# Substitutions in a nanobody against ribosomal protein uL23

The target is large ribosomal subunit protein uL23 from Candidatus Woykebacteria.

Target sequence: MKYIIKKPIFSEKSLAETESKKYTFEVEAKANKHQIRSAIEKAFNVNVLDIKTRIIHGKQKRNFRTRTAYSLSDKKIATVLVKADQKIDIFERKEK

Starting nanobody (the binder), numbered sequentially along the chain: QVQLQESGGGLVQPGGSLRLSCAASGLISIFVKMSWYRQAPGKERELVATTGVSGGNPQYADSVKGRFTISRDNAKNTVSLQMNSLKPEDTAVYYCNLEDSARFDPANYWGQGTQVTVSS

This is the structural model for those sequences.
């Protein structure tokens, strides 16, 4: 089973961007902008005004036990701009 | 797999109130939309209220605005519909719906329905 939205990204930058109605998610690398927009709009009941994506390439790592190299998989990151009178509540940090 | 269980239906007088509840089990992801639909005898199923993850950005059919309130508890995977100022035209079977559109192969799940009857 393949999901388009994998998880929200909670970083200092991404959380600050929520003040400007920008929300950042890790998404499936094979998903295009139209699929990502639709998934977010439906899941959060919002209107997406703009979407930007980028790919973070996997780093090469070593397994110290076996002395072999391996690569982490690529990640796709999407940032969506949401209509001004809407919000995506899972990014709020006011919860005690 | 995913199962929805409605509760809270019943018989009530005009002007009365009911609170419907729907619990989801077997849910793999929280990135789902939850909604209430209703179907009166001889009519098509219609959307009553819908909400996204964490209860954000609720939307209502015009016929129920100001009278019904949808709420959602993600920790319990539960959606509720508070129905106030009930009218005979609100009589219907009410269905809980879960739409998982965050997948490449979108899925919809339906509860069994709960009867709401408003009679004078």
């Amino acid at each position: 089973m393949k999901y388009i939205i994998k998880k929200p990204i909670f970083s200092e930058k991404s959380l600050a961007e929520t003040e400007s109605k920008k929300y950042t998610f890790e998404v499936e690398a094979k998903a295009n902008k139209h699929q990502i927009r639709s998934a977010i709009e439906k899941a959060f009941n919002v209107n997406v005004l703009d979407i930007k994506t980028r790919i973070i390439h996997g780093k090469q790592k070593r397994n110290f036990r076996t002395r072999t190299a391996y690569s982490l998989s690529d990640k796709k990151i999407a940032t969506v701009l949401v209509k001004a009178d809407q919000k995506i509540d899972i990014f709020e940090r006011k919860e005690k | 797999q995913v199962q929805l269980q409605e509760s809270g239906g019943g018989l009530v007088q005009p002007g009365g109130s009911l609170r419907l509840s729907c619990a989801a089990s077997g849910l793999i992801s929280i990135f789902v939309k939850m909604s209430w639909y209703r179907q009166a005898p001889g009519k098509e199923r219609e959307l009553v209220a819908t909400t996204g993850v964490s209860g954000g950005n609720p939307q209502y059919a015009d016929s129920v605005k100001g009278r019904f309130t949808i709420s959602r508890d993600n920790a319990k995977n539960t959606v509720s519909l508070q129905m106030n100022s009930l009218k005979p035209e609100d009589t219907a079977v009410y269905y809980c719906n879960l739409e998982d559109s965050a997948r490449f192969d979108p899925a919809n799940y339906w509860g069994q329905g709960t009867q709401v009857t408003v009679s004078s």

All structures and binding effects described here come from computation, not from measurement.

## 1. Mutant I28E, K33Q

Following I28E and K33Q in CDR1, the complex showed improved predicted binding. I28 had only grazed target Y3, whereas the new glutamate hydrogen-bonded to it, and binder D100 lost its own hold on that tyrosine. Q33 still packed against target K42 and added a hydrogen bond to its backbone. Removing a positive charge beside that lysine may have helped, although neither substitution was tested alone. This mutant became the parent.

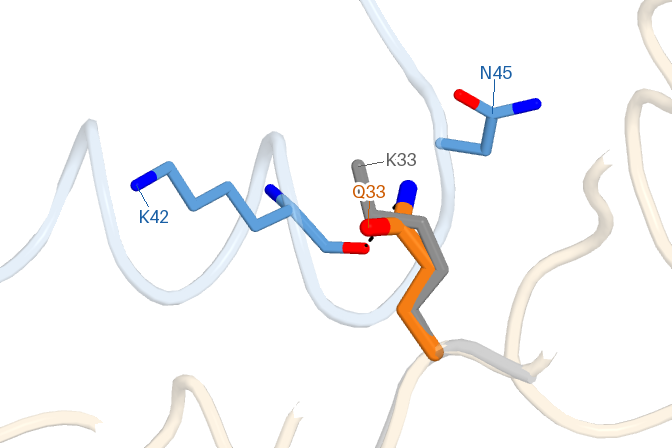
Binder K33Q near target K42 and N45, with the old side chain in gray, the new one in orange and target residues in blue. The close-ups each come from a single predicted structure, whose polar contacts are dashed; the discussion ignores those that don't recur across predictions.

## 2. Mutant E28T, G56S, F104Y, N108D

In terms of binding the target, E28T, G56S, F104Y and N108D presumably made the binder far inferior to the parent. No reliable pose emerged, leaving the cause open. In the parent, F104 of CDR3 lay against target M1 through I4, E28, A31 and Q35, where an added hydroxyl might fit poorly. The parent was retained.

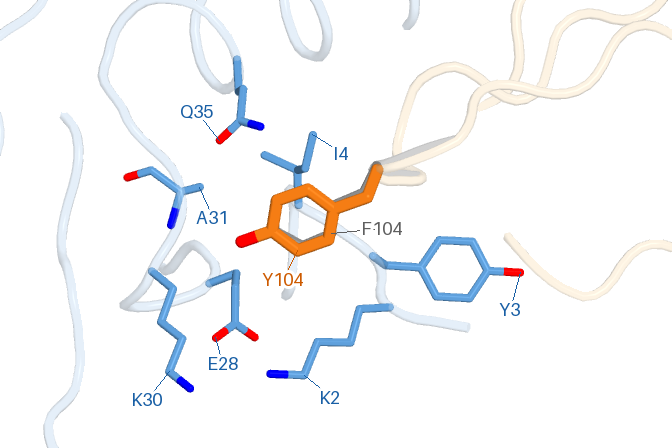
Binder F104Y with target K2, Y3, I4, E28, K30, A31 and Q35.

## 3. Mutant F31Y, G56S, S101A, F104P

F31Y, G56S, S101A and F104P were evaluated together, and the predicted effect on binding was unfavorable. Y31 stayed on target I5 and F44, S56 remained peripheral, and A101 gave up a hydrogen bond to the backbone of target A43. The biggest change was at 104, where proline packed only on target I4. Having no amide hydrogen, it also lost the backbone bond to target K2, a plausible reason for the decline.

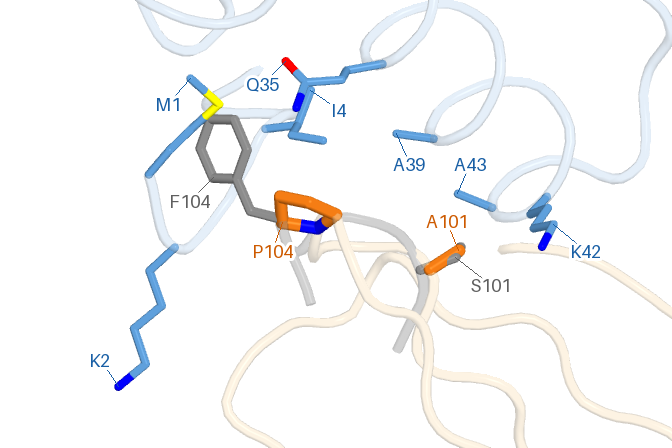
Binder F104P and S101A with target M1, K2, I4, Q35, A39, K42 and A43.

## 4. Mutant N57F, S101R

With N57F and S101R, the complex showed severely impaired predicted binding, and its pose was uncertain. N57 in CDR2 had hydrogen-bonded to the backbone of target F44 and K87, which a phenylalanine side chain cannot do. Arginine at 101 would also bring bulk and positive charge beside target K42. Either could have been responsible.

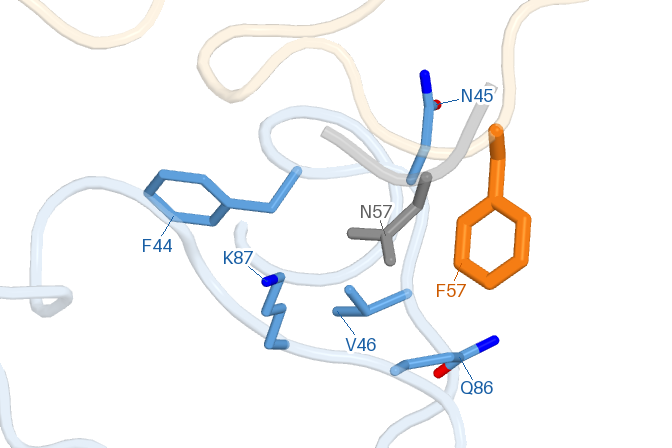
Binder N57F with target F44, N45, V46, Q86 and K87.

## 5. Mutant F31Y, S101A

F31Y and S101A presumably made the binder superior to the parent. Y31 kept the aromatic packing on target I5 and F44. A101 stayed against target K42 without serine's bond to target A43, and binder E99 now packed on K42 too. These modest changes do not clearly explain the gain. The pair had also appeared in mutant 3, implicating G56S or F104P in that decline. This mutant became the parent.

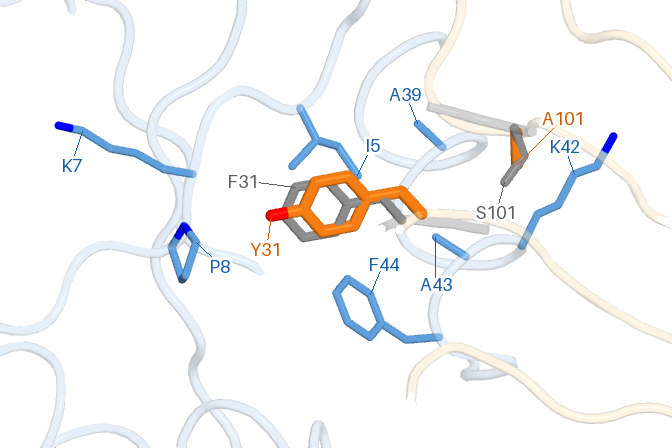
Binder F31Y and S101A with target I5, K7, P8, A39, K42, A43 and F44.

## 6. Mutant G55T, G56S, E99D, R103F

For G55T, G56S, E99D and R103F, the computed verdict on binding was favorable. R103 in CDR3 had held a positive charge close to target K2, whereas F103 packed on target M1 and Y3, plausibly trading repulsion for hydrophobic contact. D99 preserved the salt bridge to target K42, while T55 and S56 made little or no contact.

Binder V2 settled against target M1, and L27 against target Y3. Binder E28 lost a salt bridge to target K2 and now bonded to Y3 through its backbone instead of its side chain. No substitution can be credited alone, but the tolerance of G56S here pointed to F104P as the liability in mutant 3. All four were carried into the new parent.

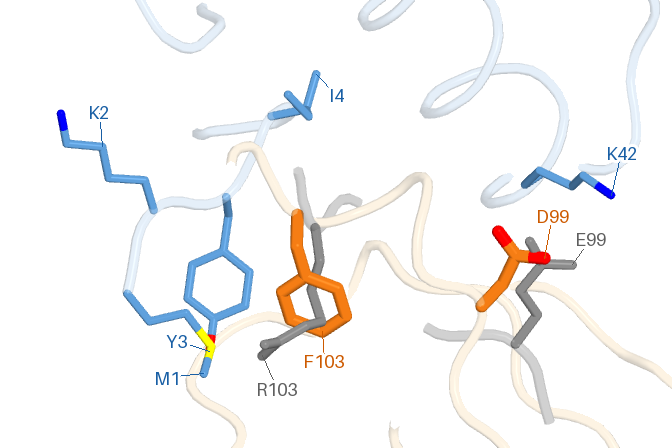
Binder R103F and E99D with target M1, K2, Y3, I4 and K42.

## 7. Mutant E28D, S29G, A101E, F104L

Following E28D, S29G, A101E and F104L, predicted binding was impaired. Binder D28 scarcely reached target Y3, although G29 made a backbone hydrogen bond to it. E101 gained a salt bridge to target K42, but L104 lost phenylalanine's contacts with target I4 and Q35. The new ion pair apparently could not offset the lost packing, and the parent stayed.

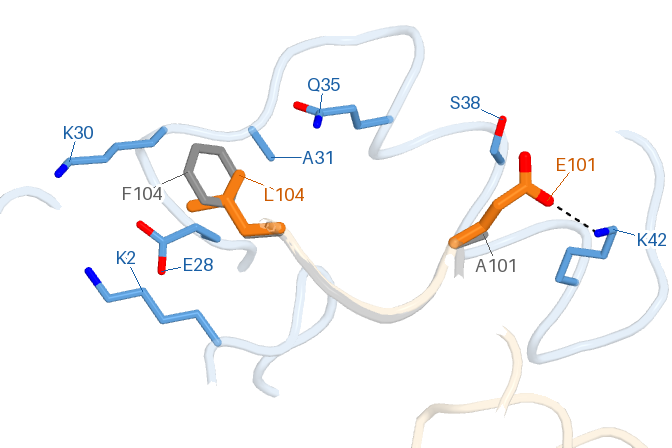
Binder F104L and A101E with target K2, E28, K30, A31, Q35, S38 and K42.

## 8. Mutant P58A, N108D

P58A and N108D presumably left the binder about on par with the parent. Neither position touched the target consistently before or after, which fits a neutral result. Elsewhere, binder N57 gained contacts with target F44 and N45, while binder Y109 left target M1. Neither substitution was carried forward.

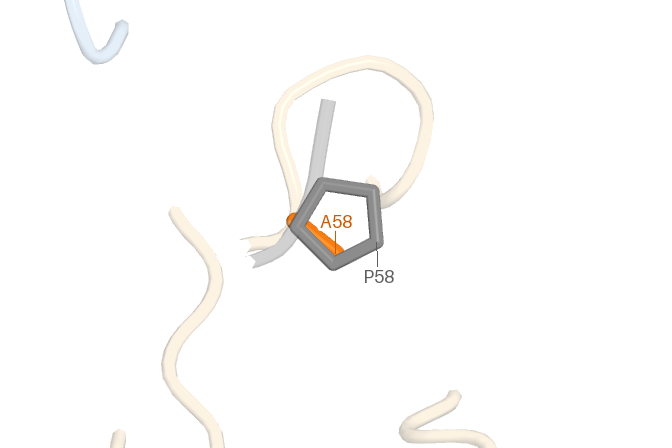
Binder P58A, with no target residue near enough to be drawn.

## 9. Mutant E28T, S29N, Y31F, N108D

When E28T, S29N, Y31F and N108D were evaluated, the prediction was strongly unfavorable. T28 hydrogen-bonded to target Y3 but no longer packed on it, while N29 kept serine's contact there. Without its hydroxyl, residue 31 lost target P8. Binder V2 and L27 also left target M1 and Y3. Since N108D had been tolerated in mutant 8, the CDR1 substitutions were the likelier cause.

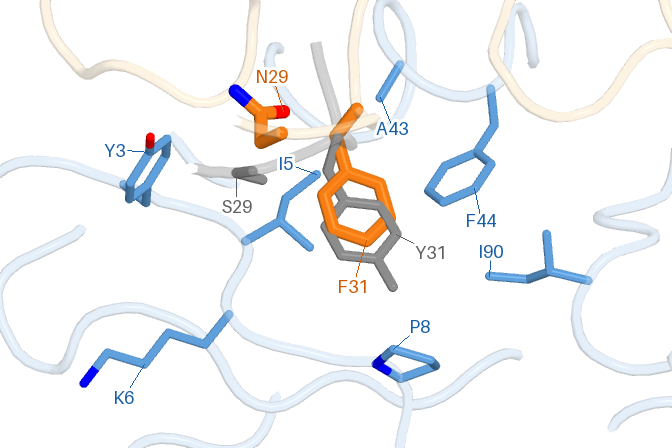
Binder Y31F and S29N with target Y3, I5, K6, P8, A43, F44 and I90.

## 10. Mutant S29F, G52W

After S29F and G52W, the modelled complex showed greatly impaired binding. G52 in CDR2 had lain just within reach of target K42 and A43. Tryptophan instead packed on target I5, K7, P8 and I90 in a shifted pose, and binder residues 27 to 29 lost target Y3. The large side chains probably did not fit the original arrangement.

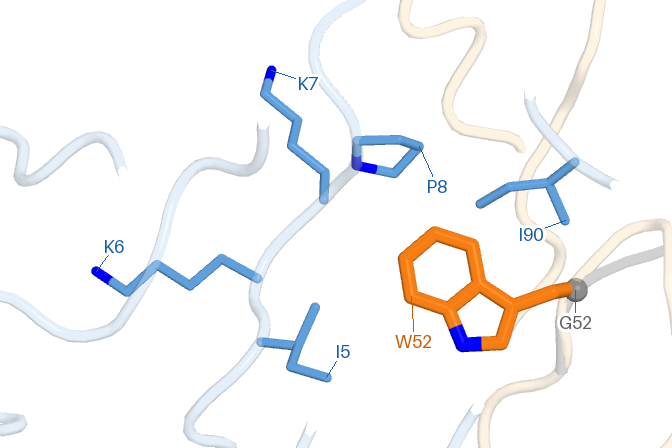
Binder G52W with target I5, K6, K7, P8 and I90, the old binder laid onto the new pose.

## 11. Mutant Y31W, S56L

Y31W and S56L were expected to make the binder far inferior to the parent. Locally, both added contacts: W31 reached target I90 and hydrogen-bonded to the backbone of target I5, and L56 packed on target K87 and D89. However, binder V2, L27 and V53 lost their packing on target M1, Y3 and A43, respectively. The extra bulk may have unseated other parts of the interface.

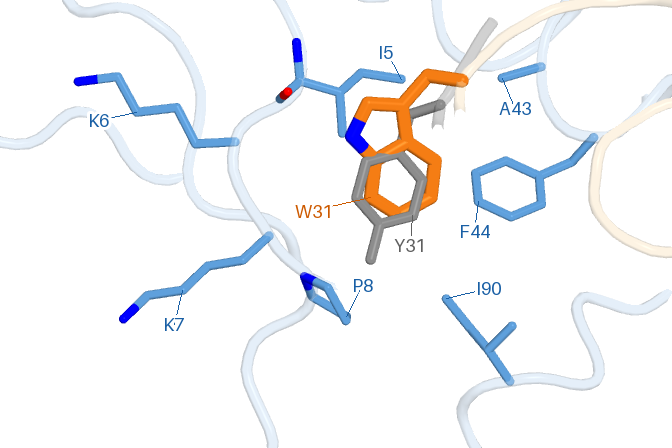
Binder Y31W with target I5, K6, K7, P8, A43, F44 and I90.

## 12. Mutant G26V, Y31L

The predicted effect of G26V and Y31L on binding was strongly unfavorable. V26 lost glycine's faint contact with target Y3, and L31 held target I5 and F44 but not P8. Binder V2, L27 and E28 also lost packing on the target's N-terminus. Leucine may fill this site less well than tyrosine, or valine may have distorted CDR1.

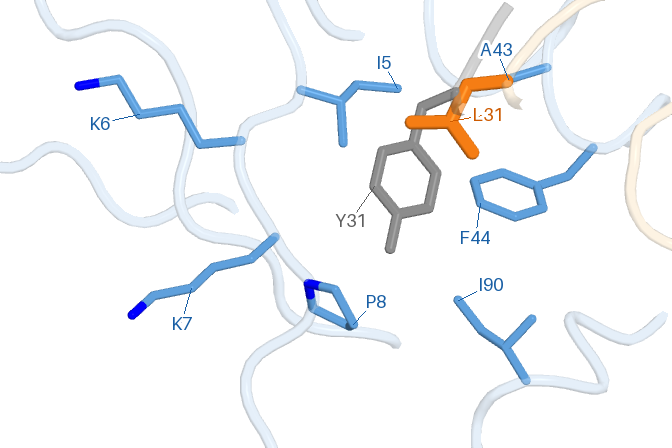
Binder Y31L with target I5, K6, K7, P8, A43, F44 and I90.

## 13. Mutant Q33E, A102E

Following Q33E and A102E, predicted binding fell sharply, and no dependable pose was found. Q33 had packed on target K42, and A102 in CDR3 had paired backbone to backbone with target I4. A glutamate at 102 might be hard to accommodate beside that hydrophobic stretch, but the two effects could not be separated.

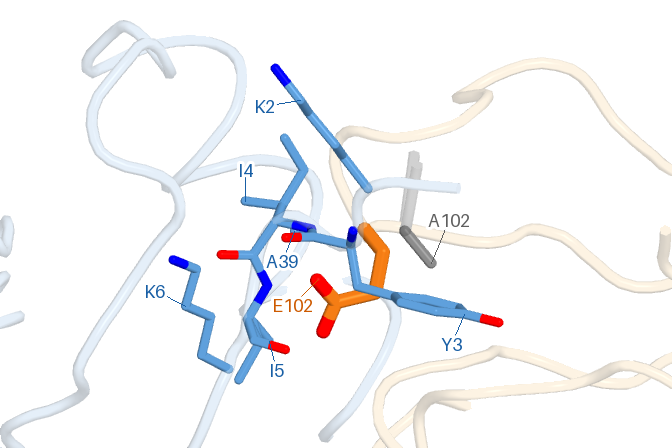
Binder A102E with target K2, Y3, I4, I5, K6 and A39, the mutant laid onto the parent's pose.

## 14. Mutant L27M, S56Y

In terms of binding, L27M and S56Y presumably made the binder inferior to the parent. L27 had packed on target Y3, which the more flexible methionine only brushed. Y56 packed on target D89, but an aromatic ring probably gains little against a carboxylate.

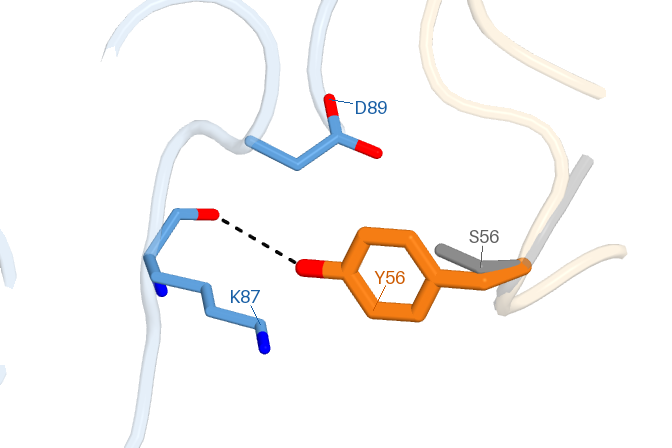
Binder S56Y with target K87 and D89.

## 15. Mutant E28D, Y31W, S54N, Y109D

E28D, Y31W, S54N and Y109D were evaluated as a set, and the computed call was strongly unfavorable. Binder D28 kept its contacts with target Y3, and N54 kept the hydrogen bond to target D89. W31 again reached target I90, and binder V53 again lost target A43, suggesting that tryptophan is too large here. In addition, D109 lost tyrosine's packing on target M1, and binder F104 left target I4.

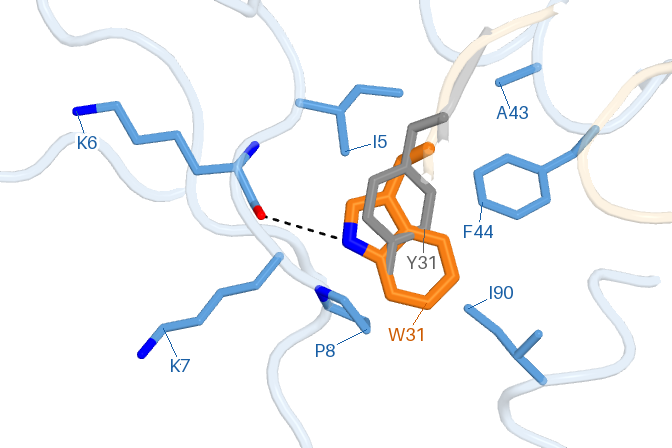
Binder Y31W with target I5, K6, K7, P8, A43, F44 and I90.

## 16. Mutant V53I, F104E

With V53I and F104E, the complex showed much weaker predicted binding. I53 kept the backbone bond to target A43 but packed only on target F44. E104 merely skimmed target K2, I4 and Q35, losing the ring's broad packing and both backbone hydrogen bonds. Binder contacts with target M1 and Y3 were lost too. As with proline and leucine, the replacement seemed unable to fill phenylalanine's site.

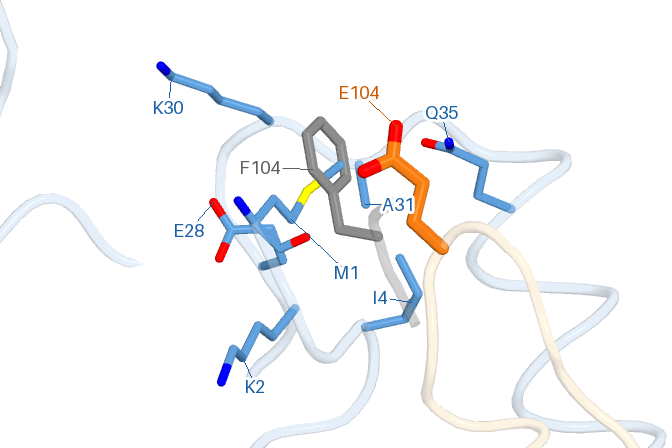
Binder F104E with target M1, K2, I4, E28, K30, A31 and Q35.

## 17. Mutant V53P, S54D, S56A, A102H

V53P, S54D, S56A and A102H presumably left the binder far inferior to the parent. P53 lost the backbone bond to target A43, and D54 placed a negative charge beside target D89. A56 added contacts with target K87 and D89, and H102 with target Y3 and I5, but binder V2, L27 and Q33 lost their packing. The missing bond and the repulsion may have outweighed the additions.

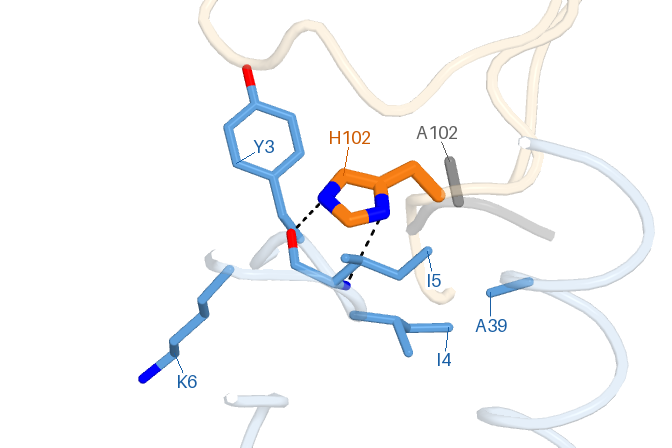
Binder A102H with target Y3, I4, I5, K6 and A39.

## 18. Mutant G52M, V53T, D99W, Y109R

For G52M, V53T, D99W and Y109R, the predicted effect was strongly unfavorable, with no trustworthy pose. Tryptophan could not keep D99's salt bridge to target K42. The other substitutions added bulk at 52, polarity against target A43 and F44, and charge beside target M1. Any of these could have contributed, and the parent was retained.

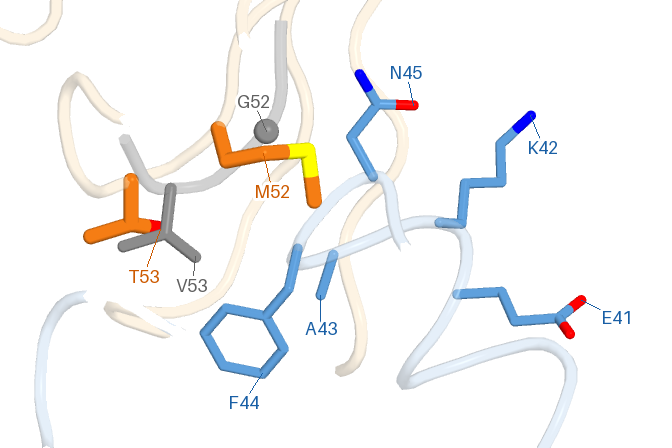
Binder G52M and V53T with target E41, K42, A43, F44 and N45.

## The resulting design and what the target favors

The best design was mutant 6, carrying I28E, F31Y, K33Q, G55T, G56S, E99D, S101A and R103F. It was predicted to bind far better than the starting nanobody, with a confidently modelled interface.

Final sequence: QVQLQESGGGLVQPGGSLRLSCAASGLESIYVQMSWYRQAPGKERELVATTGVSTSNPQYADSVKGRFTISRDNAKNTVSLQMNSLKPEDTAVYYCNLDDAAFFDPANYWGQGTQVTVSS

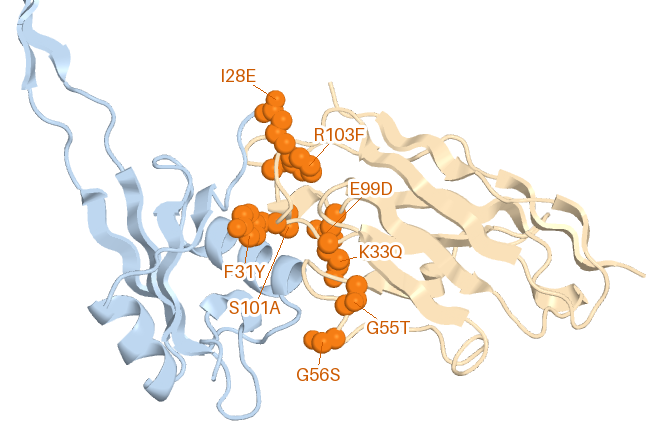
The whole final complex, with the target in pale blue, the binder in pale orange and side chains that differ from the start as orange spheres.

Because substitutions came in groups, these preferences are inferences. The predictions favor a firm hold on the target's N-terminal loop. Binder A102 and F104 pair with the backbone of target I4 and K2, and the F104 ring extends to target A31 and Q35. Target M1 and Y3 are covered by hydrophobic binder residues V2, L27, F103 and Y109, with binder E28 and S29 also on Y3.

On the hydrophobic patch of target I5, P8 and F44, the predictions favor tyrosine at binder position 31. Around target K42, they favor neutral Q33, an acid at 99 and a small residue at 101. In CDR2, they favor glycine at 52, valine at 53 bonded to the backbone of target A43, uncharged S54 bonded to target D89, and N57 beside target N45.

The predictions argue against replacing binder F104, putting proline where the backbone donates a hydrogen bond, placing like charges near target K2, K42 or D89, and enlarging binder residues 31, 52 or 102. New local contacts often accompanied weaker predicted binding when the hold on target M1 and Y3 was lost.